# A nanobody against a NIPSNAP domain-containing protein

## The starting design and its interface

The target was a NIPSNAP domain-containing protein from Flavobacteriaceae, possibly a single domain of it, and the binder was a 124-residue nanobody. Every structure here was modelled, and every gain, loss or absence of change is a computed estimate, not a measurement.

Target sequence: MKKYFLLLVLLAAFTVKAQKTRTSPIYQLRIYEIFESNKKEFHERFRDHAMRIMKKYNFKIISIYESKSDKKTEFVYFLEWPNEVTMKKAWEDFRKDQEWIDIKKLYTEKYGDVLGNIEDRVLTKLDYSPN

Starting nanobody: QVQLQESGGGLVQTGGSLRLSCKASGRIDSSPKMAWSRQAPGKQREFVASIRLKDGKTYYSGSVKGRFTVSRDNAKETVYLQMNDLKPEDSAVYYCAATARVENDYAGAQIVYWGRGTQVTVSS

Residues are numbered sequentially along each chain, without an antibody numbering scheme.

The nanobody's CDR3 lay across both a helix and the strands of the target. Its Y106 rested against target M87, K88 and W91, hydrogen-bonded to Q28 and D120, and used its backbone to bond to R95. Binder A107 touched target W91 and made a backbone hydrogen bond to R30. Further along, binder Q110 and V112 followed the target's G116 to I118 segment. Binder D105 also made a backbone bond to target R95, while binder R101 placed a like charge near that arginine.

In CDR2, Y59 leaned on target T108 and E109, and K57 formed a salt bridge with E109. The framework contributed too, with Q44 against the target's K71 to T73 stretch, F47 against G112 and V114, and W114 against F35. Each step applied one or more mutations to the baseline, meaning the best design up to that point.

## CDR3 and CDR2 against the helices

Step 1 introduced Y59R/Y106W/G108R, and predicted affinity was far lower. No reliable binding arrangement emerged, so there were no new contacts to inspect. The mutations removed the tyrosines facing target T108 and W91 and put an arginine where G108 had only grazed target R95 and I118. Crowding and repulsion from R95 were plausible causes, but the three mutations could not be separated.

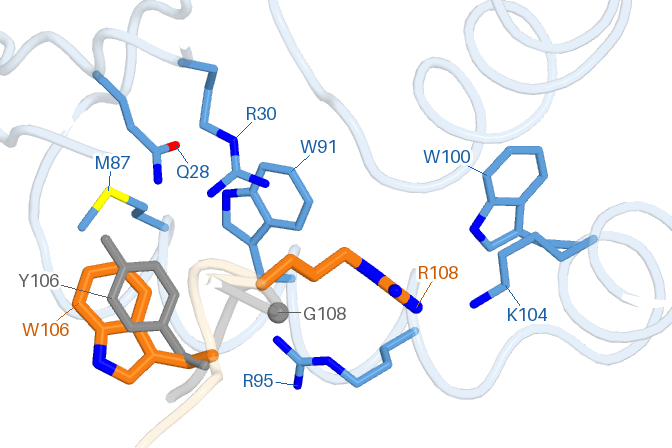
Y106W and G108R near target Q28, R30, W91 and R95, with old side chains in gray, new ones in orange and target residues in blue. In every panel, a dashed line is a polar contact in that particular model; the discussion ignores those that don't recur across predictions.

In step 2, Y106P alone came out far behind in the prediction, and the model could not place the nanobody with confidence. Proline gave up the ring that had lain against target M87, K88 and W91 and the hydroxyl within reach of Q28 and D120. It also restricts the backbone and lacks an amide hydrogen, so it may have distorted the turn that bonded to target R95.

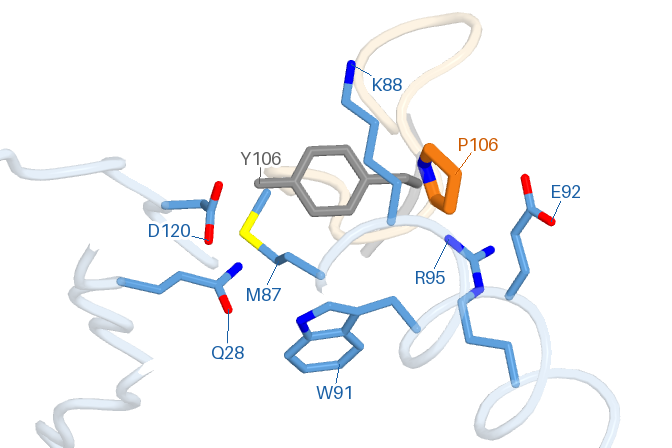
Y106P beside target Q28, K88, W91, R95 and D120.

## CDR3 along the target strand, with Y59 and Y106

Step 3 tried Q110N, which was inferior by the score. The glutamine had hydrogen-bonded to the backbone of target G116, paired backbone to backbone with I118 and rested against that residue. Asparagine kept these interactions, added a bond to the I118 backbone and touched N117. The contacts therefore did not explain the loss, although a side chain one carbon shorter may have reached its partners with poorer geometry.

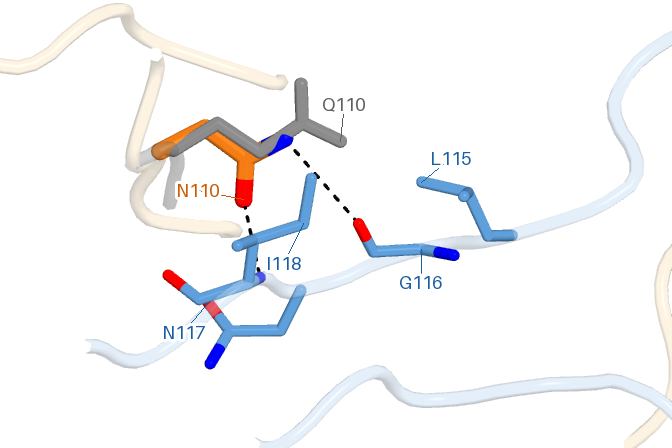
Q110N alongside target G116, N117 and I118.

The predicted effect of Q110M in step 4 was strongly negative, and no trustworthy complex was obtained. Methionine has roughly the reach of glutamine but cannot donate a hydrogen bond. The backbone of target G116 presumably needed a polar partner that length alone could not provide.

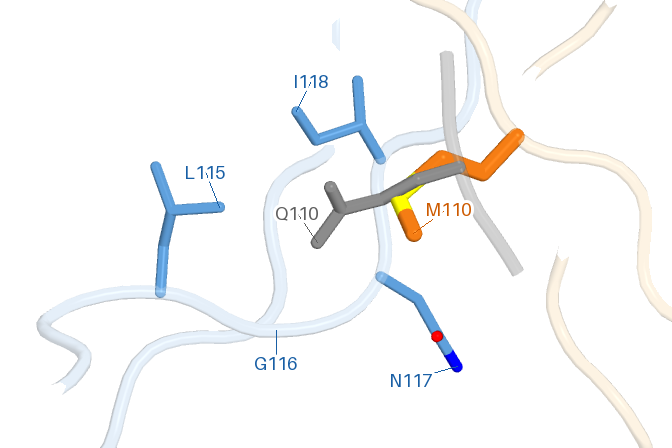
Q110M with target residues L115 to I118.

Step 5 combined Y59G/Y106L/V112A and was expected to reduce affinity sharply. The binding mode was again uncertain. All three side chains became smaller, at positions that had covered target T108 and E109, the patch around W91, and G116, respectively. Losing so much surface at once was a likely cause, though no single mutation could be blamed.

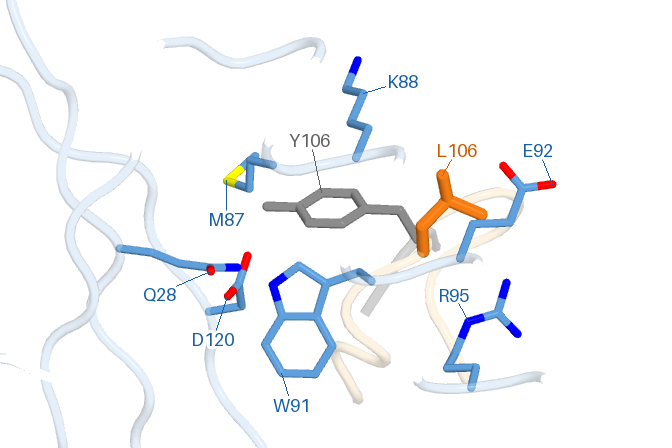
Y106L near target M87, K88, W91 and D120.

With Q110I in step 6, predicted affinity was much lower and the nanobody had no dependable placement. Isoleucine might have seemed a natural neighbour for target I118, but it offered no side-chain hydrogen bond to G116. Both nonpolar replacements had fared worse than asparagine, suggesting that the amide mattered most and its reach came second.

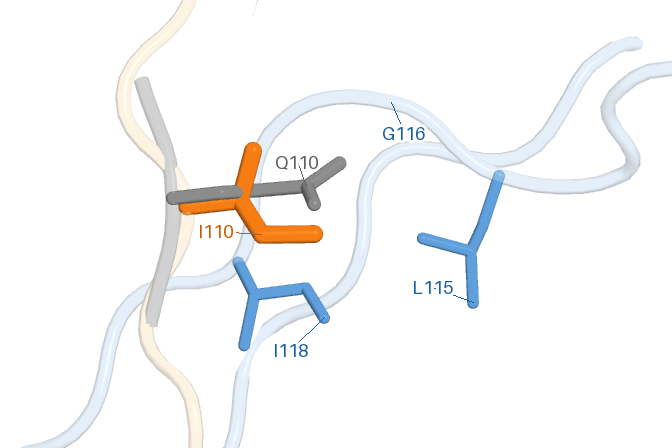
Q110I next to target L115, G116 and I118.

## Binder positions around the three CDRs

Step 7 made R52W/D105S/I111T, and the design came out ahead in the prediction. Position 52 had no persistent target contact as either arginine or tryptophan. S105 retained the backbone bond to target R95, and T111 only brushed target N117, as isoleucine had. With contacts unchanged, the gain had no evident explanation and could not be assigned to one mutation. All three were carried forward.

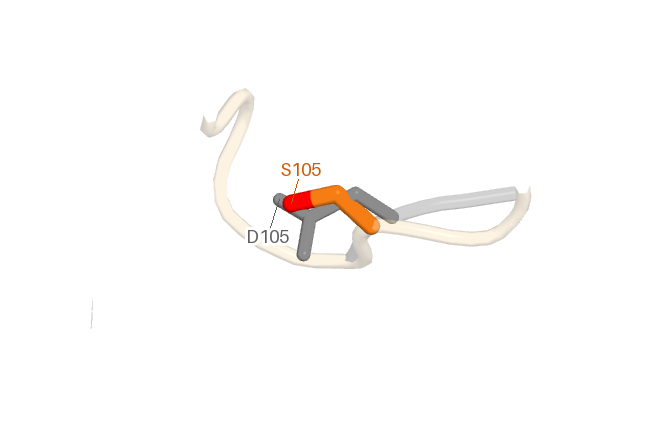
D105S, with no target residue close enough to be drawn.

In step 8, S31V/G56D was superior by the score and joined the baseline. Neither the CDR1 position nor the CDR2 position engaged the target consistently, before or after. Valine and aspartate may have shifted the preferred shapes of their loops, but the contacts gave no evidence for a mechanism.

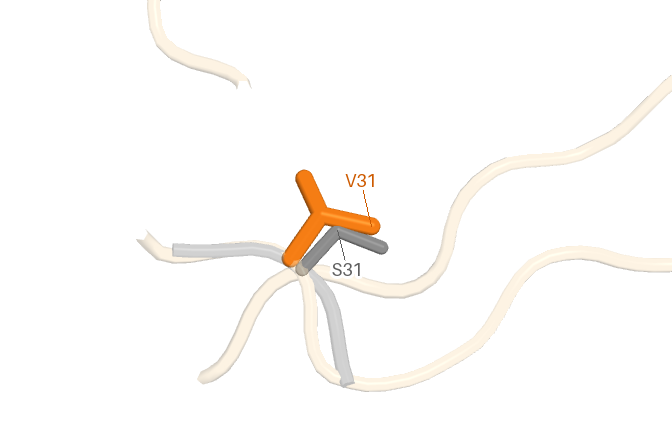
S31V, with no target residue near enough to appear.

S105L, in step 9, was expected to reduce affinity greatly. Serine by then made only marginal contact with target R95, whereas leucine formed a backbone bond to it. Next door, however, binder Y106 lost its hydrogen bond to target Q28. This suggested that a bulky, nonpolar residue had shifted the loop, although that lost bond need not have accounted for the whole decline.

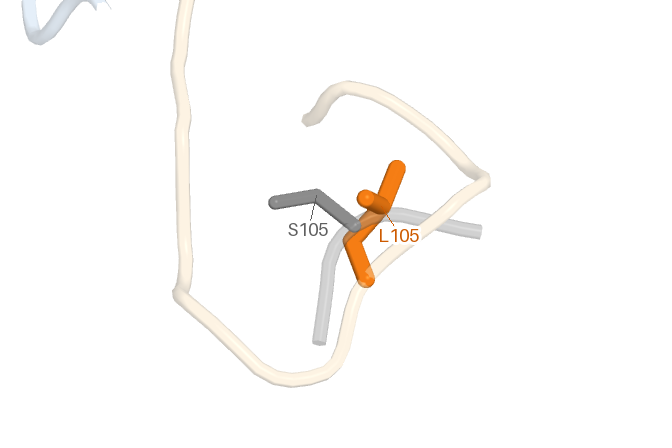
S105L, with no target residue within drawing range.

The predicted effect of R101P in step 10 was positive, and the proline was kept. The arginine's early proximity to target R95 was no longer a consistent feature of the baseline, and proline made no lasting contact either. Relief of charge repulsion was therefore an uncertain explanation. Proline may instead have steadied CDR3 in a shape suited to the target.

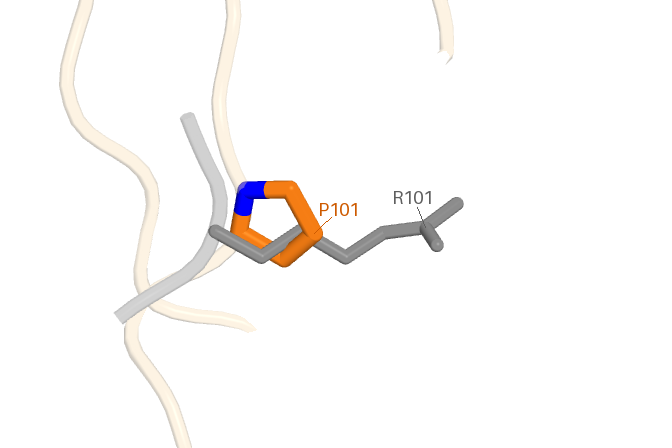
R101P, with no target residue close enough to show.

## The CDR2 helix contact, A107 and CDR1

Step 11 removed a hydroxyl with Y59F, and predicted affinity was lower. Phenylalanine still lay against target T108 and E109, and the salt bridge from binder K57 to E109, absent in the baseline, reappeared. The contacts did not account for the loss. Tyrosine's polar tip may simply have suited this polar helix surface better.

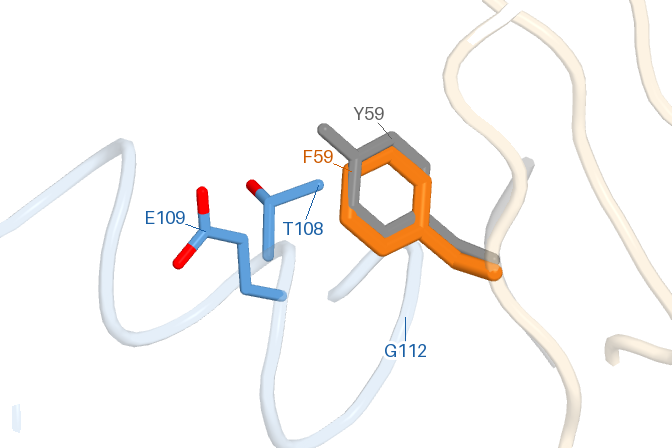
Y59F against target T108, E109 and G112.

Y59K/A107E, in step 12, was far inferior by the score and yielded no convincing complex. Charges that looked complementary were not enough, with lysine introduced near target E109 and glutamate near target R30. The alanine had fitted against target W91 while its backbone bonded to R30, so a long acidic side chain may have crowded that spot, which was also near target D120. Loss of the ring at binder position 59 could equally have contributed.

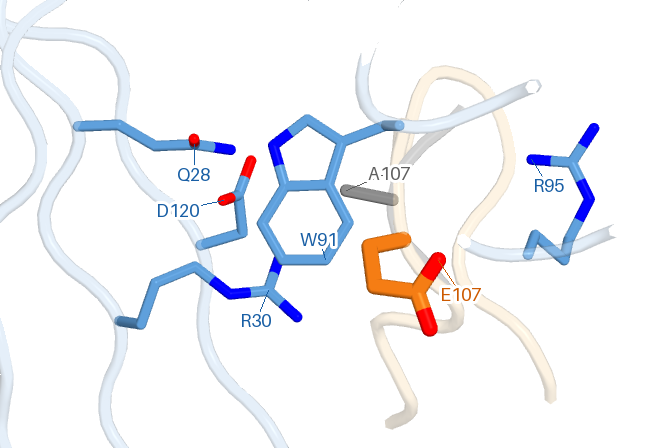
A107E among target R30, W91, R95 and D120.

Step 13 made P32F in CDR1, which was expected to enhance affinity and entered the baseline. Neither residue maintained contact with the target. Freeing the backbone from proline or improving packing within the nanobody might have helped, but the interface itself did not show why.

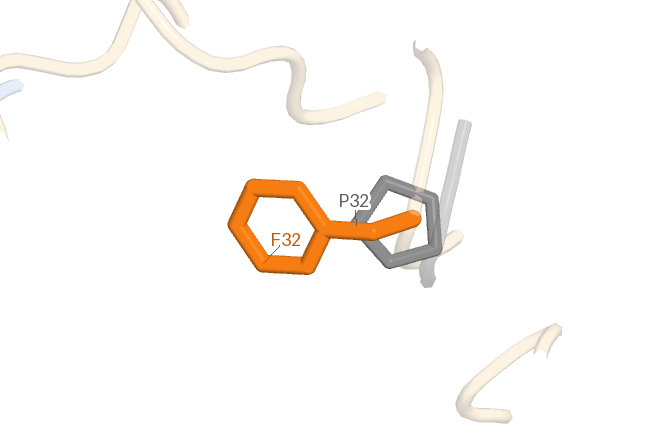
P32F, with no target residue near enough to be drawn.

## The CDR3 tip and its CDR2 partners

In step 14, G108Y came out behind in the prediction. Glycine had scarcely reached target R95 and I118. Tyrosine settled against target W91, F94 and R95 and hydrogen-bonded to K104 and the R95 backbone, while binder Y106 lost its bond to Q28. The added contacts apparently did not repay the cost of fitting a large ring into a turn that may have relied on glycine's flexibility.

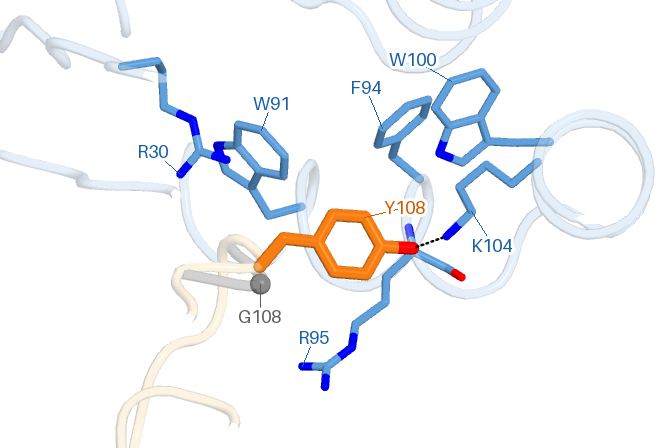
G108Y beside target W91, F94, R95 and K104.

Step 15 paired Y59W/Y106L, and the predicted effect was heavily negative. Tryptophan touched target G112 instead of T108 and E109. Leucine kept the contact with target K88 and the backbone bond to R95, but lost M87, W91, Q28 and D120. Both helix contacts had changed together, so the share due to each was unknown.

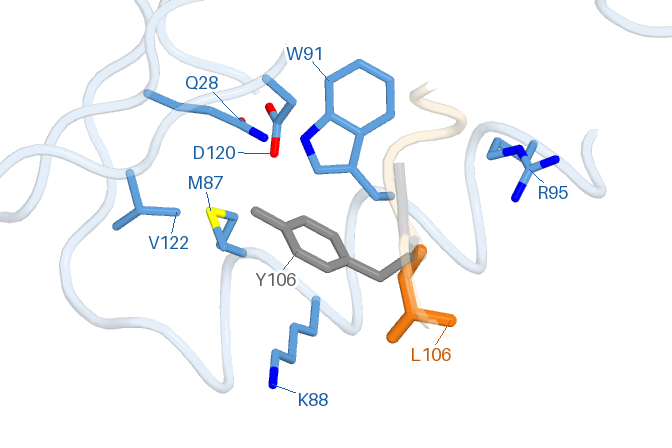
Y106L with target Q28, K88, W91 and R95.

Y106N, in step 16, left predicted affinity essentially unchanged, and tyrosine stayed in the baseline. Asparagine also gave up target M87, W91, Q28 and D120. It retained the K88 contact and the backbone bond to R95, and added a hydrogen bond to the K88 backbone, which may have compensated. The aromatic ring was thus dispensable in the prediction. This pointed to backbone distortion as the problem with proline, and cautioned against blaming the lost Q28 bond alone in steps 9 and 14.

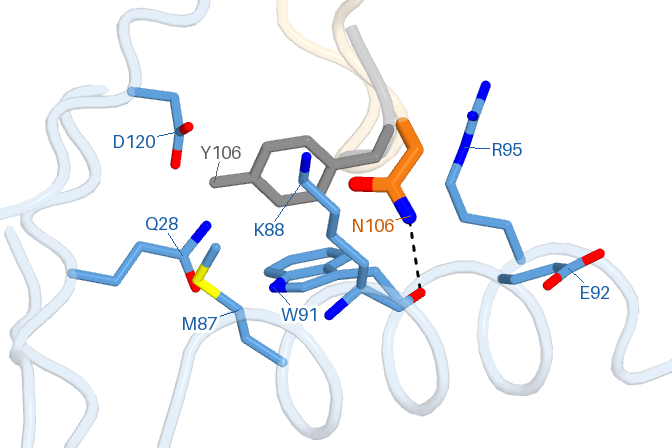
Y106N near target K88, W91 and R95.

With S50T in step 17, predicted affinity was lower. In the baseline, this CDR2 serine hydrogen-bonded to target D113, whereas threonine made only glancing contact. Both carry a hydroxyl, so the extra methyl probably kept it from pointing toward the carboxylate.

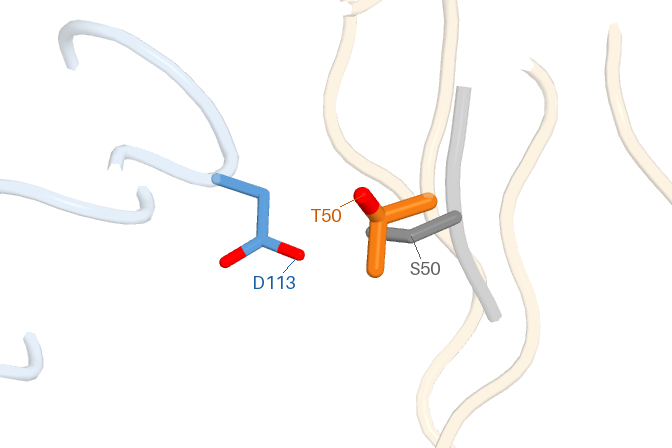
S50T opposite target D113.

Step 18 combined Y59F/Y106F/G108D and was inferior by the score. F59 remained against target T108 and E109. F106 kept M87, K88 and W91 and reached V122, but lost the hydrogen bonds to Q28, D120 and R95. D108 touched target R95 and formed a salt bridge with it, yet this did not rescue the combination. Because Y59F had been unfavorable alone, the separate effects of the other two mutations remained unclear.

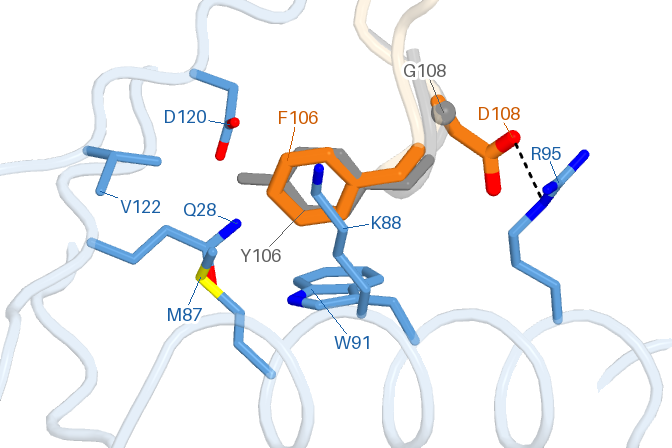
Y106F and G108D among target M87, W91, R95 and V122.

## The final complex

The best design was the one from step 13, carrying S31V/P32F/R52W/G56D/R101P/D105S/I111T. Its predicted affinity was far higher than that of the start, and its interface was modelled with confidence.

Final nanobody: QVQLQESGGGLVQTGGSLRLSCKASGRIDSVFKMAWSRQAPGKQREFVASIWLKDDKTYYSGSVKGRFTVSRDNAKETVYLQMNDLKPEDSAVYYCAATAPVENSYAGAQTVYWGRGTQVTVSS

Binder Y59, Y106, A107, Q110 and V112 kept their original contacts. Target D113 was now held by a salt bridge from binder K33, a hydrogen bond from S50 and contact with F47. Binder Q44 bonded to the backbone of target S69, K72 and T73, while binder K57 sat near the like charge of target K105. None of the retained mutations supplied a main interface contact, so their predicted benefit was probably indirect.

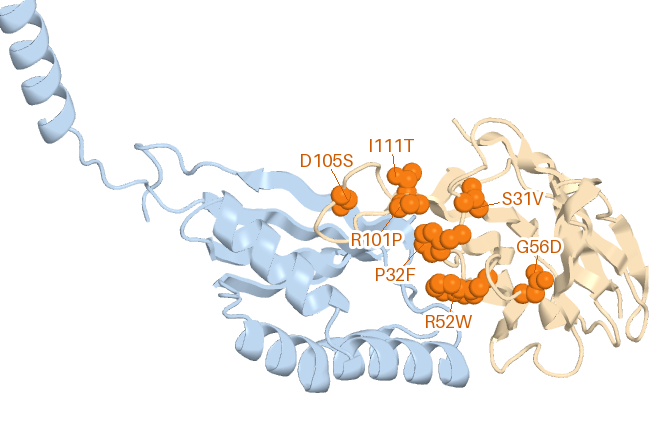
The whole final complex, with the target in pale blue, the binder in pale orange and side chains that differ from the start as orange spheres.

## What the target wants from a binder

Along the target's G116 to I118 strand, the predictions favored backbone pairing and an amide at binder position 110, with glutamine ahead of asparagine and far ahead of nonpolar residues. Near target K88 and W91, they favored a hydrogen-bonding side chain at 106, either tyrosine or asparagine, and strongly disfavored proline. The best design surrounded that residue with small ones, S105, A107 and G108. Leucine at 105 and tyrosine at 108 were both unfavorable.

Elsewhere, the predictions preferred tyrosine at 59 against target T108 and E109, and serine at 50 for target D113. Binder K33, Q44, F47 and V112 also carried the interface, but none was tested alone. Extra contacts and apparently matching charges were poor guides to predicted affinity. The computed gains came from preserving the contact residues while varying loop positions that made little or no contact with the target.